Side-chain substitutions in a nanobody modelled against RNA polymerase factor sigma C

Target, sigma C from Bacillaceae (possibly a single domain): MQEDVVGEMVISIDDIIDQYGEDVWKLVFSYVQQEAVADDLTQDIFIKVYKKMHTYQGSSTIRTWIWKIAINHCKDYLKSWYKRNVQVQEDWVFQSLRSEGSIEHQIVQNDEDQKLEQEVLLLPVKYREVIYLFYYEEQSVKDISLLLQLKENTVKTRLRRAKQLLKERLVEE

Starting nanobody: QLQLVESGGGLVQAGGSMRLSCAASRLIEDVAMGWHRQAPGKQRELVAKIGDGSTSYADSVKGRFTISRDNTKNTVYLQMNSLKVEDTAVYYCAAKDLPSTPDYWGQGTQVTVSS

Folding the sequences together gives this model.
């Protein structure tokens, strides 16, 4: 009798969304920093997961597999956003200097943990993503290296630099 | 917040060259940066944009102006060659950060091209 070890046997997309939906949303938000965009991209990601479930062969955990899909989708979105805003010869439509709901306008003076979280969101993506994965998701350098397709030494260097940048911003305040 | 400070403007003869600089108060690696200009009595117009590996230019400056940046100095440059009187304007550095953040402008620097 063949063991049903592959891919968690009869895992429905509903079960995956129930188990991983909130964490994927938080991951996506760490990249794009806007709730409406995070909602849209999270939906896109789970549509992709649904369409690709038959290709999952258990070579990594299903969480790692989902995370790769999510991270790649976020990076594709950001590349497309940069292309739209740079390569097209359209004038930028500038909004006011600060939009409503800016994370900096929502700082609560009595919550030091929210201050740190907000400063992480202001880091460049290459630093922000390694801080998020290492400290907030508690992933190892080796796992982050796999997820981001970076050498472990690169992950370590980016973590060190990200910590330095955060230290400087918190002291400056 | 991202503060932008332009420098390098001034008076220059037609046909001459000038380089504008825009110093940013934060890392600009992920930020789309650009230069706009506003001539007296006219609306502000795009001059050049730069992002991760990409640039674009207004047709009126193509081939004469070059946008570049130095991420180690958090600075964006606009090299302006073969200047024309029509290039006379206040030049503004601008930044468009990730979708969630407001856009930013510098205070502007005057460029005057005399014939």
């Amino acid at each position: 009798m063949q063991e049903d070890v592959v891919g968690e046997m009869v895992i429905s997309i509903d079960d995956i969304i129930d188990q991983y939906g909130e964490d994927v949303w938080k991951l996506v938000f760490s990249y794009v920093q806007q709730e409406a965009v995070a909602d849209d991209l999270t939906q896109d990601i789970f549509i992709k997961v649904y369409k690709k479930m038959h290709t999952y062969q258990g070579s990594s955990t299903i969480r790692t597999w989902i995370w790769k899909i999510a991270i790649n989708h976020c990076k594709d979105y950001l590349k497309s956003w940069y292309k739209r805003n740079v390569q097209v010869q359209e004038d930028w439509v500038f909004q006011s200097l600060r939009s409503e709901g800016s994370i900096e306008h929502q700082i609560v003076q009595n919550d030091e943990d929210q201050k740190l979280e907000q400063e992480v969101l202001l880091l460049p993506v290459k630093y922000r993503e390694v801080i998020y994965l290492f400290y907030y998701e508690e992933q190892s350098v080796k796992d982050i290296s796999l997820l981001l397709q970076l050498k472990e030494n690169t992950v370590k260097t980016r973590l060190r630099r990200a910590k330095q940048l955060l230290k400087e911003r918190l002291v400056e305040e | 917040q991202l503060q932008l400070v332009e420098s390098g403007g001034g008076l220059v003869q037609a046909g001459g060259s000038m380089r504008l600089s825009c110093a940013a108060s934060r890392l600009i690696e992920d930020v789309a940066m650009g230069w706009h200009r506003q001539a007296p009595g006219k609306q502000r117009e795009l001059v050049a944009k730069i992002g991760d590996g990409s640039t674009s230019y207004a047709d009126s400056v193509k081939g004469r102006f070059t946008i570049s940046r130095d991420n180690t100095k958090n600075t964006v440059y606009l090299q302006m060659n073969s200047l024309k009187v029509e290039d006379t304007a206040v030049y503004y550095c601008a930044a468009k950060d990730l979708p969630s953040t407001p856009d930013y402008w510098g205070q502007g620097t005057q460029v005057t091209v005399s014939s």

The modelled site had two main parts. The target's W81 to Q95 stretch lay against the binder's CDR2, CDR3 and framework, with target W92 among binder A32, H36, K49, A94 and K96. The target's L122 to K126 stretch met CDR1. Numbering is sequential along each chain and follows no antibody scheme. All structures and outcomes were computed, and none was measured in an assay.

The first mutant carried D to R at position 97, where the CDR3 aspartate only grazed target W81. This form was predicted to grip the target more tightly. The new residue hydrogen-bonded to the backbone of target L121 and L123, lay against L122, and bonded through its own backbone to target Y82. Bridging the two parts of the site probably outweighed the like charge of nearby target R128. The substitution was kept.

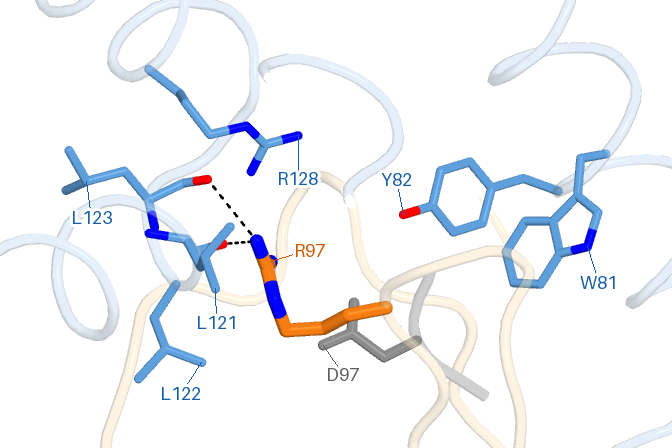
D to R at position 97, with the old side chain gray, the new one orange, and target residues including Y82, L121, L123 and R128 blue. These views use one predicted model apiece and draw its polar contacts as dashes; the discussion ignores those that don't recur across predictions.

L to P at position 98 replaced a CDR3 leucine that rested on target Q33. As modelled, it enhanced binding and was carried forward. The proline sat against target L78, W81 and Y82, and contacts appeared elsewhere, including binder D52 with target Y82. Its compact ring probably suited this hydrophobic patch and may have stiffened the loop.

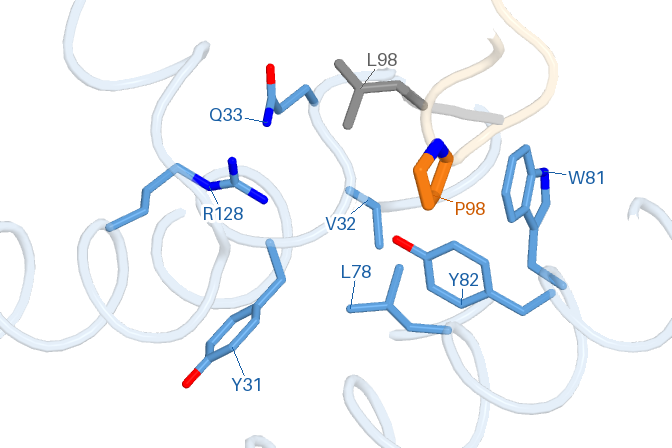
L to P at position 98, with target Q33, L78, W81 and Y82.

D to N at position 52 neutralized a CDR2 residue lying against target Y82. The mutant was predicted to lose much of its affinity and was set aside. Asparagine still met Y82, but the backbone hydrogen bonds from binder S25 to target R169 and binder L46 to target D91 disappeared. The negative charge may have mattered near target K79, although no salt bridge was seen.

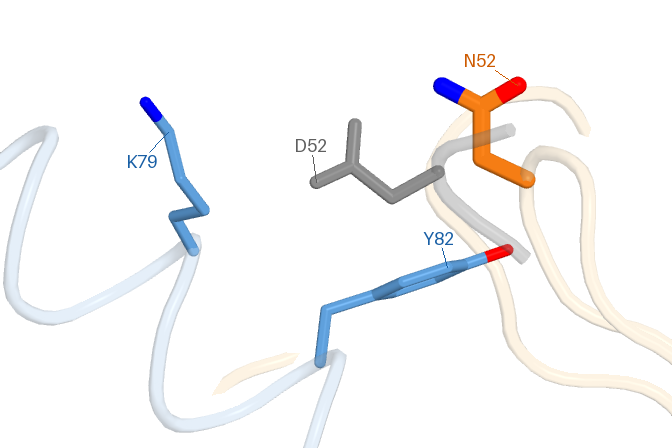
D to N at position 52, with target K79 and Y82.

A to P at position 32 altered a CDR1 alanine that contacted target W81 and W92. The computed outcome was a strongly destabilized complex, and alanine stayed. The binder could not be placed reliably. Proline removes a backbone NH and restricts the chain, so it may have distorted the end of CDR1.

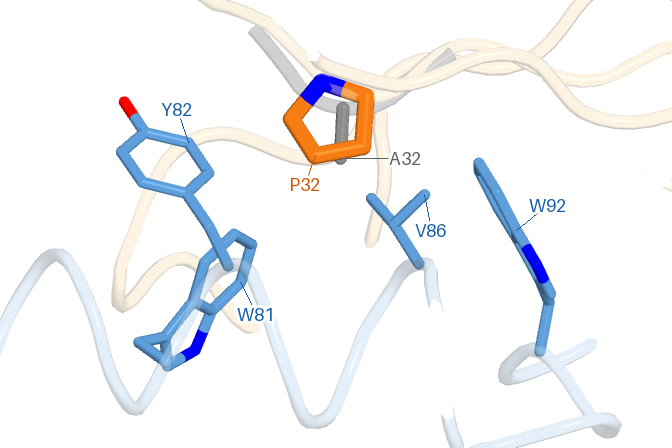
A to P at position 32, with target W81, Y82, V86 and W92.

P to Q at position 99 changed a CDR3 proline resting on target V32. The prediction placed it about level with the running best, which was retained. Glutamine hydrogen-bonded to target Q33, but the bond from binder R97 to the backbone of target L122 was among the contacts lost. Gains and losses plausibly cancelled.

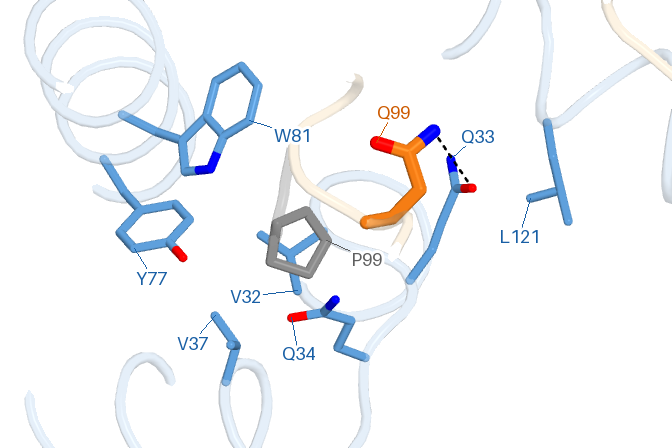
P to Q at position 99, with target V32, Q33, Q34 and Y77.

Y to W at position 57 enlarged a CDR2 residue whose backbone hydrogen-bonded to target Q89. This form was predicted to hold the target less tightly and was dropped. Tryptophan made only marginal contact with Q89, suggesting that the larger ring shifted the backbone out of bonding position.

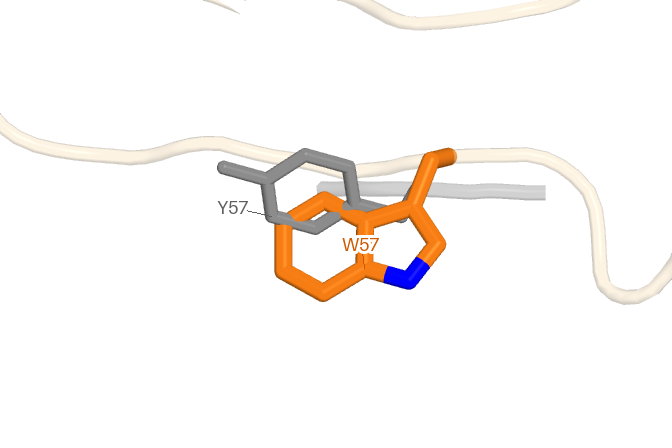
Y to W at position 57, with no target residue near enough to be drawn.

S to L at position 54 replaced a CDR2 serine that touched target Q87. In the model it appeared to enhance binding, and it joined the running best. Leucine reached target Y82, K83 and V86 as well as Q87, probably burying nonpolar surface that serine was too short to cover.

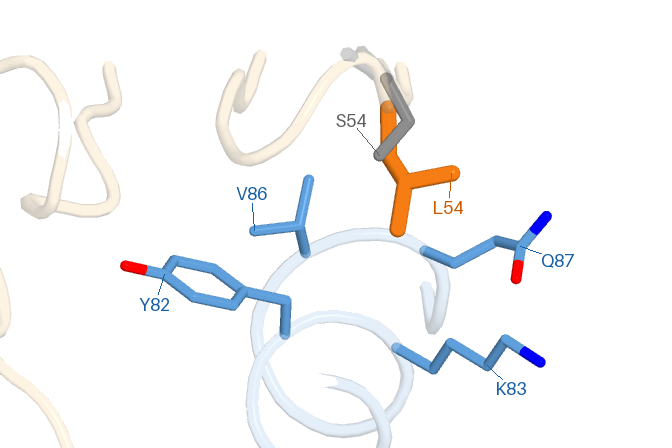
S to L at position 54, with target Y82, K83, V86 and Q87.

The next mutant combined D to F at position 30, K to A at position 96 and P to Y at position 102. In CDR1, D30 contacted target P124 and V125, hydrogen-bonded to the V125 backbone, and bonded through its own backbone to target Y82. In CDR3, K96 lay on target W81 and W92, and P102 grazed target E100. A large loss of affinity was predicted, and none of the three was kept. Binder F30 lacked the bond to target V125, while binder A96 retained both tryptophan contacts and Y102 met target W92. Binder A94 and W105 lost contact with target W92 and F94, respectively. These losses may all have contributed, but no single substitution could be blamed.

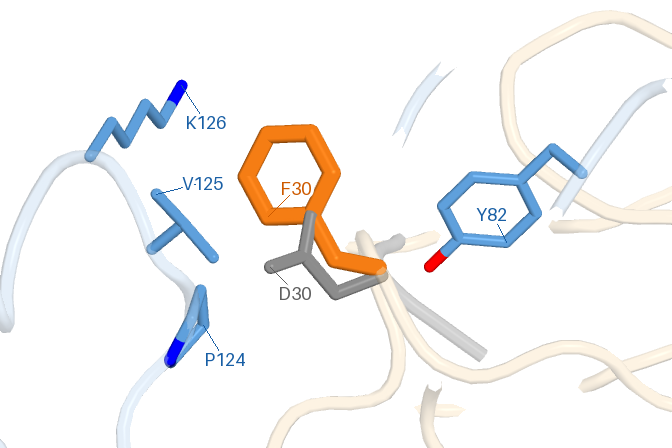
D to F at position 30, with target Y82, P124, V125 and K126.

A to W at position 32, K to V at position 49 and D to V at position 52 were made together. Binder A32 touched target W81, Y82 and W92, and binder D52 touched target Y82. K49, in CDR2, hydrogen-bonded to the backbone of target N85, V88 and E90. The computed complex was greatly destabilized, and the set was discarded. No dependable binding geometry emerged. Valine cannot make the lysine's side-chain hydrogen bonds, and tryptophan may have been too bulky, but these effects were not separated.

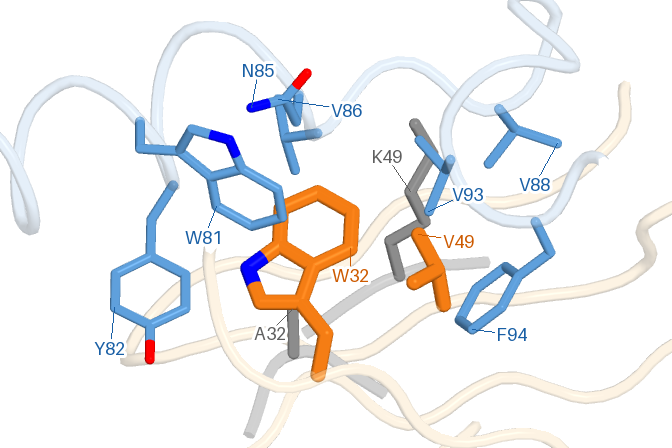
A to W at position 32 and K to V at position 49, with target W81, Y82, N85, V86 and V88.

Another mutant joined A to V at position 32, D to Y at position 52 and A to V at position 94. Both alanines contacted target W92, and the aspartate contacted target Y82. The prediction put it far below the running best, and it was not kept. Its placement was too uncertain for contacts to explain the result, though two branched side chains might have crowded target W92.

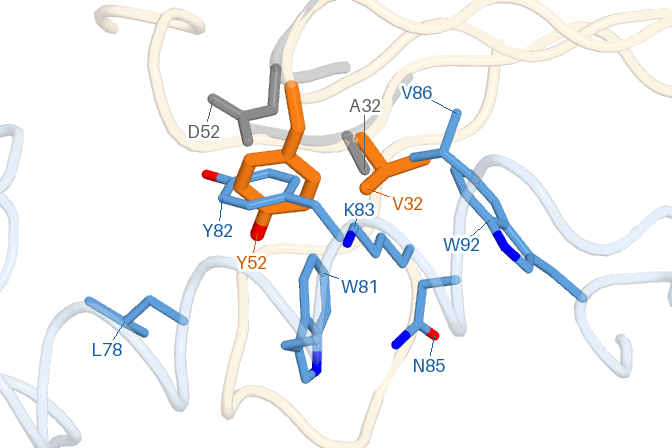
A to V at position 32 and D to Y at position 52, laid onto the earlier design's pose, with target W81, Y82 and W92.

D to Y at position 52 was then made alone, again replacing the aspartate beside target Y82. The predicted grip was weaker, so aspartate remained. Tyrosine preserved the Y82 contact, while binder L46 lost contact with target Q89. As with asparagine, loss of the charge was a possible cause, but the contacts did not explain why tyrosine cost less.

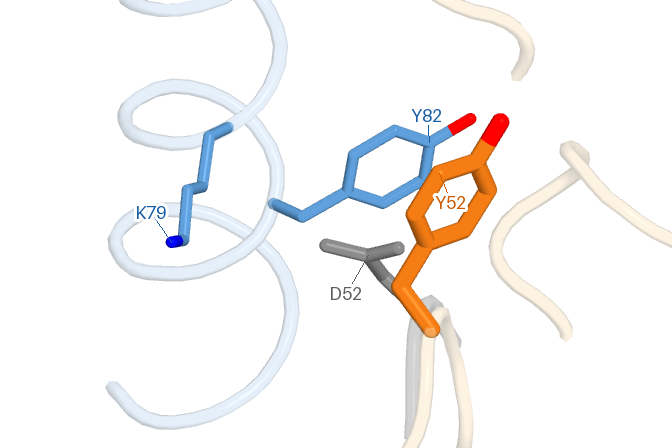
D to Y at position 52, with target K79 and Y82.

D to M at position 30 removed the aspartate that engaged target P124 and V125. Modelled binding was impaired, and the mutant was dropped. Methionine kept the backbone bond to target Y82 and leaned on that residue, but left P124 and V125. The missing hydrogen bond to the target V125 backbone was the likely cost.

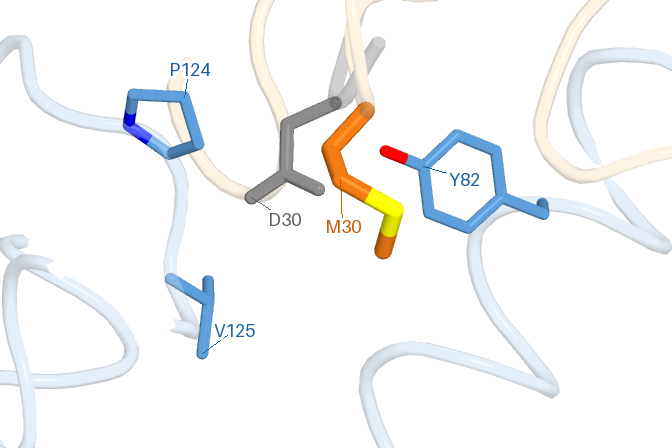
D to M at position 30, with target Y82, P124 and V125.

S to T at position 56 altered a CDR2 serine that bonded to the backbone of target V86 and touched Q87. The mutant was expected to have about the affinity of the running best, and serine was retained. Threonine made the same bond and touched target Q89 in place of Q87. The shared hydroxyl probably accounted for the tolerance.

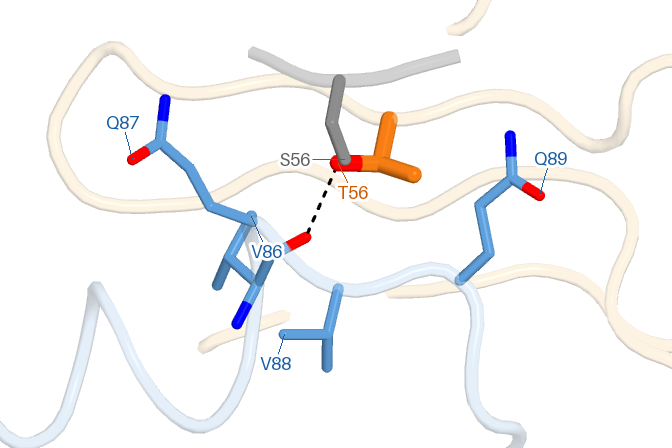
S to T at position 56, with target V86, Q87, V88 and Q89.

V to Y at position 31, A to L at position 32 and P to Q at position 102 came together. Binder V31 and P102 only brushed target Y82 and E100, respectively, whereas binder A32 contacted target W81, Y82 and W92. The computed outcome was a more stable complex, and all three were carried forward. Binder L32 lay against target W81, N85 and W92, while binder Y31 remained peripheral and Q102 had no persistent contact. Binder R97 gained a hydrogen bond to target Q33, and binder K49 lost its bond to target E90. Leucine may have filled space between the tryptophans, but its contribution was not isolated.

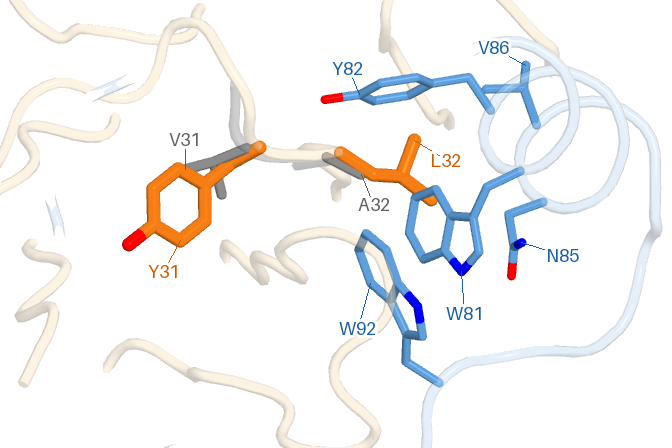
A to L at position 32 and V to Y at position 31, with target W81, Y82, N85 and W92.

G to N at position 51 added a side chain to a CDR2 residue in faint contact with target Y82 and V86. Predicted binding fell far below that of the running best, and glycine stayed. The complex could not be modelled with confidence. The position may have lacked room for a side chain or required glycine's backbone flexibility.

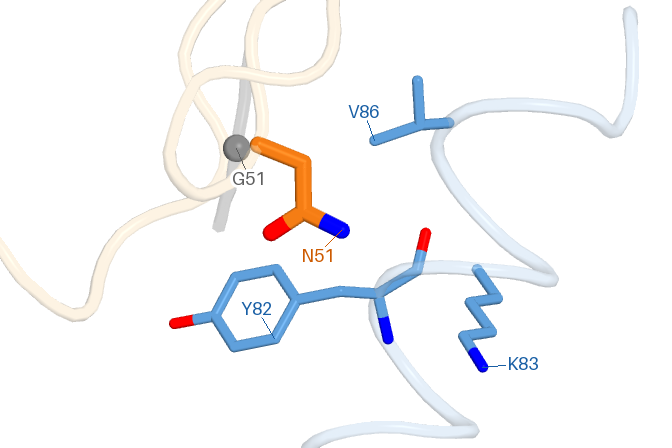
G to N at position 51, laid onto the earlier design's pose, with target Y82, K83 and V86.

D to W at position 30 replaced the aspartate bonded to the backbone of target V125. This form was predicted to grip less tightly and was set aside. Tryptophan contacted target P124, V125 and R128 but made no hydrogen bond to V125, and binder E29 lost its packing against target K126. Extra surface apparently did not compensate for the polar bond.

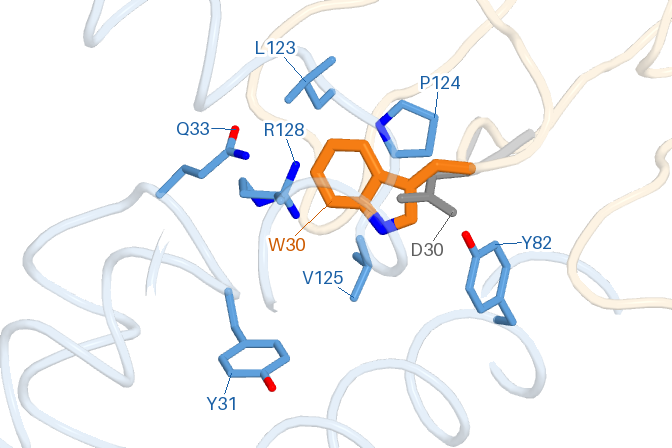
D to W at position 30, with target Y82, P124, V125 and R128.

A CDR3 mutant combined R to L at position 97, Q to E at position 102 and D to S at position 103. Binder R97 bonded to target Q33 and L121, binder Q102 had no steady partner, and binder D103 touched target W92. Modelled binding appeared essentially unaffected, and the running best stood. The leucine and serine only skimmed target Q33 and S96, respectively, and the glutamate found no lasting contact. The contacts did not explain this tolerance, although relief of repulsion from target R128 may have offset the lost bonds.

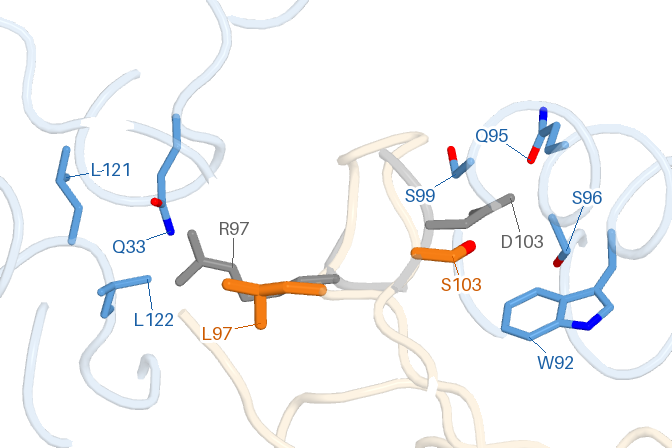
R to L at position 97 and D to S at position 103, with target Q33, W92, S96, L121 and L122.

D to K at position 30 was combined with T to V at position 55 and A to F at position 95. Binder D30 bonded to target V125, while T55 in CDR2 and A95 in CDR3 grazed target V86 and W92, respectively. The mutant was predicted to lose a great deal of affinity and was rejected. No reliable arrangement of the complex was found. A positive charge near target K126 and R128 was a plausible liability, but the other substitutions could also have contributed.

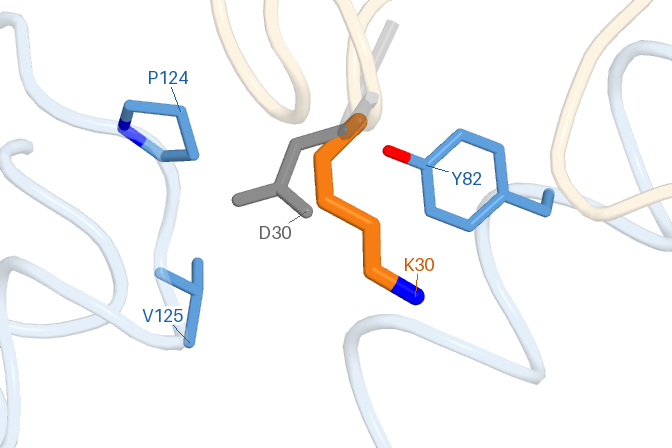
D to K at position 30, with target Y82, P124 and V125.

The best design overall carried Y31, L32, L54, R97, P98 and Q102. It was predicted to bind far better than the start, and its interface was modelled with confidence.

Final nanobody: QLQLVESGGGLVQAGGSMRLSCAASRLIEDYLMGWHRQAPGKQRELVAKIGDGLTSYADSVKGRFTISRDNTKNTVYLQMNSLKVEDTAVYYCAAKRPPSTQDYWGQGTQVTVSS

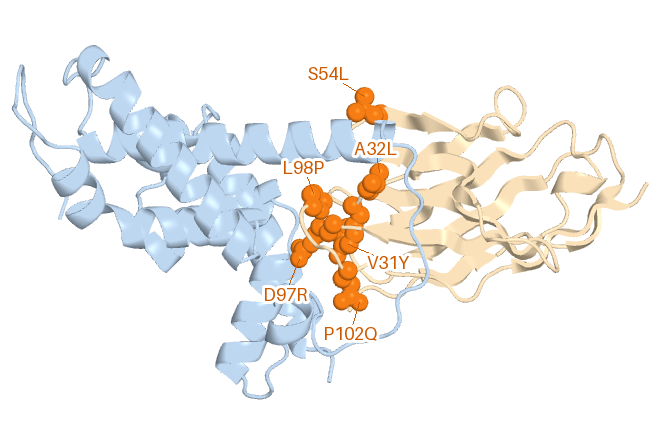
The whole final complex, with the target pale blue, the binder pale orange and the side chains that differ from the start as orange spheres.

The predictions favored a binder that covered the target's nonpolar surface and hydrogen-bonded to its exposed backbone. For packing, they favored proline at binder position 98 against target L78, W81 and Y82, and leucine at position 54 against target K83 and V86. Leucine at position 32 suited target W81 and W92, although it was tested only in combination, and binder H36, A94, K96 and W105 also surrounded target W92. For backbone bonds, the favored design had aspartate at position 30, lysine at 49, a small hydroxyl side chain at 56 and arginine at 97, though that arginine was replaceable in one combined mutant. The predictions argued against large nonpolar residues at binder position 30, proline at 32, asparagine in place of glycine at 51, neutral replacements for aspartate at 52, and tryptophan at 57.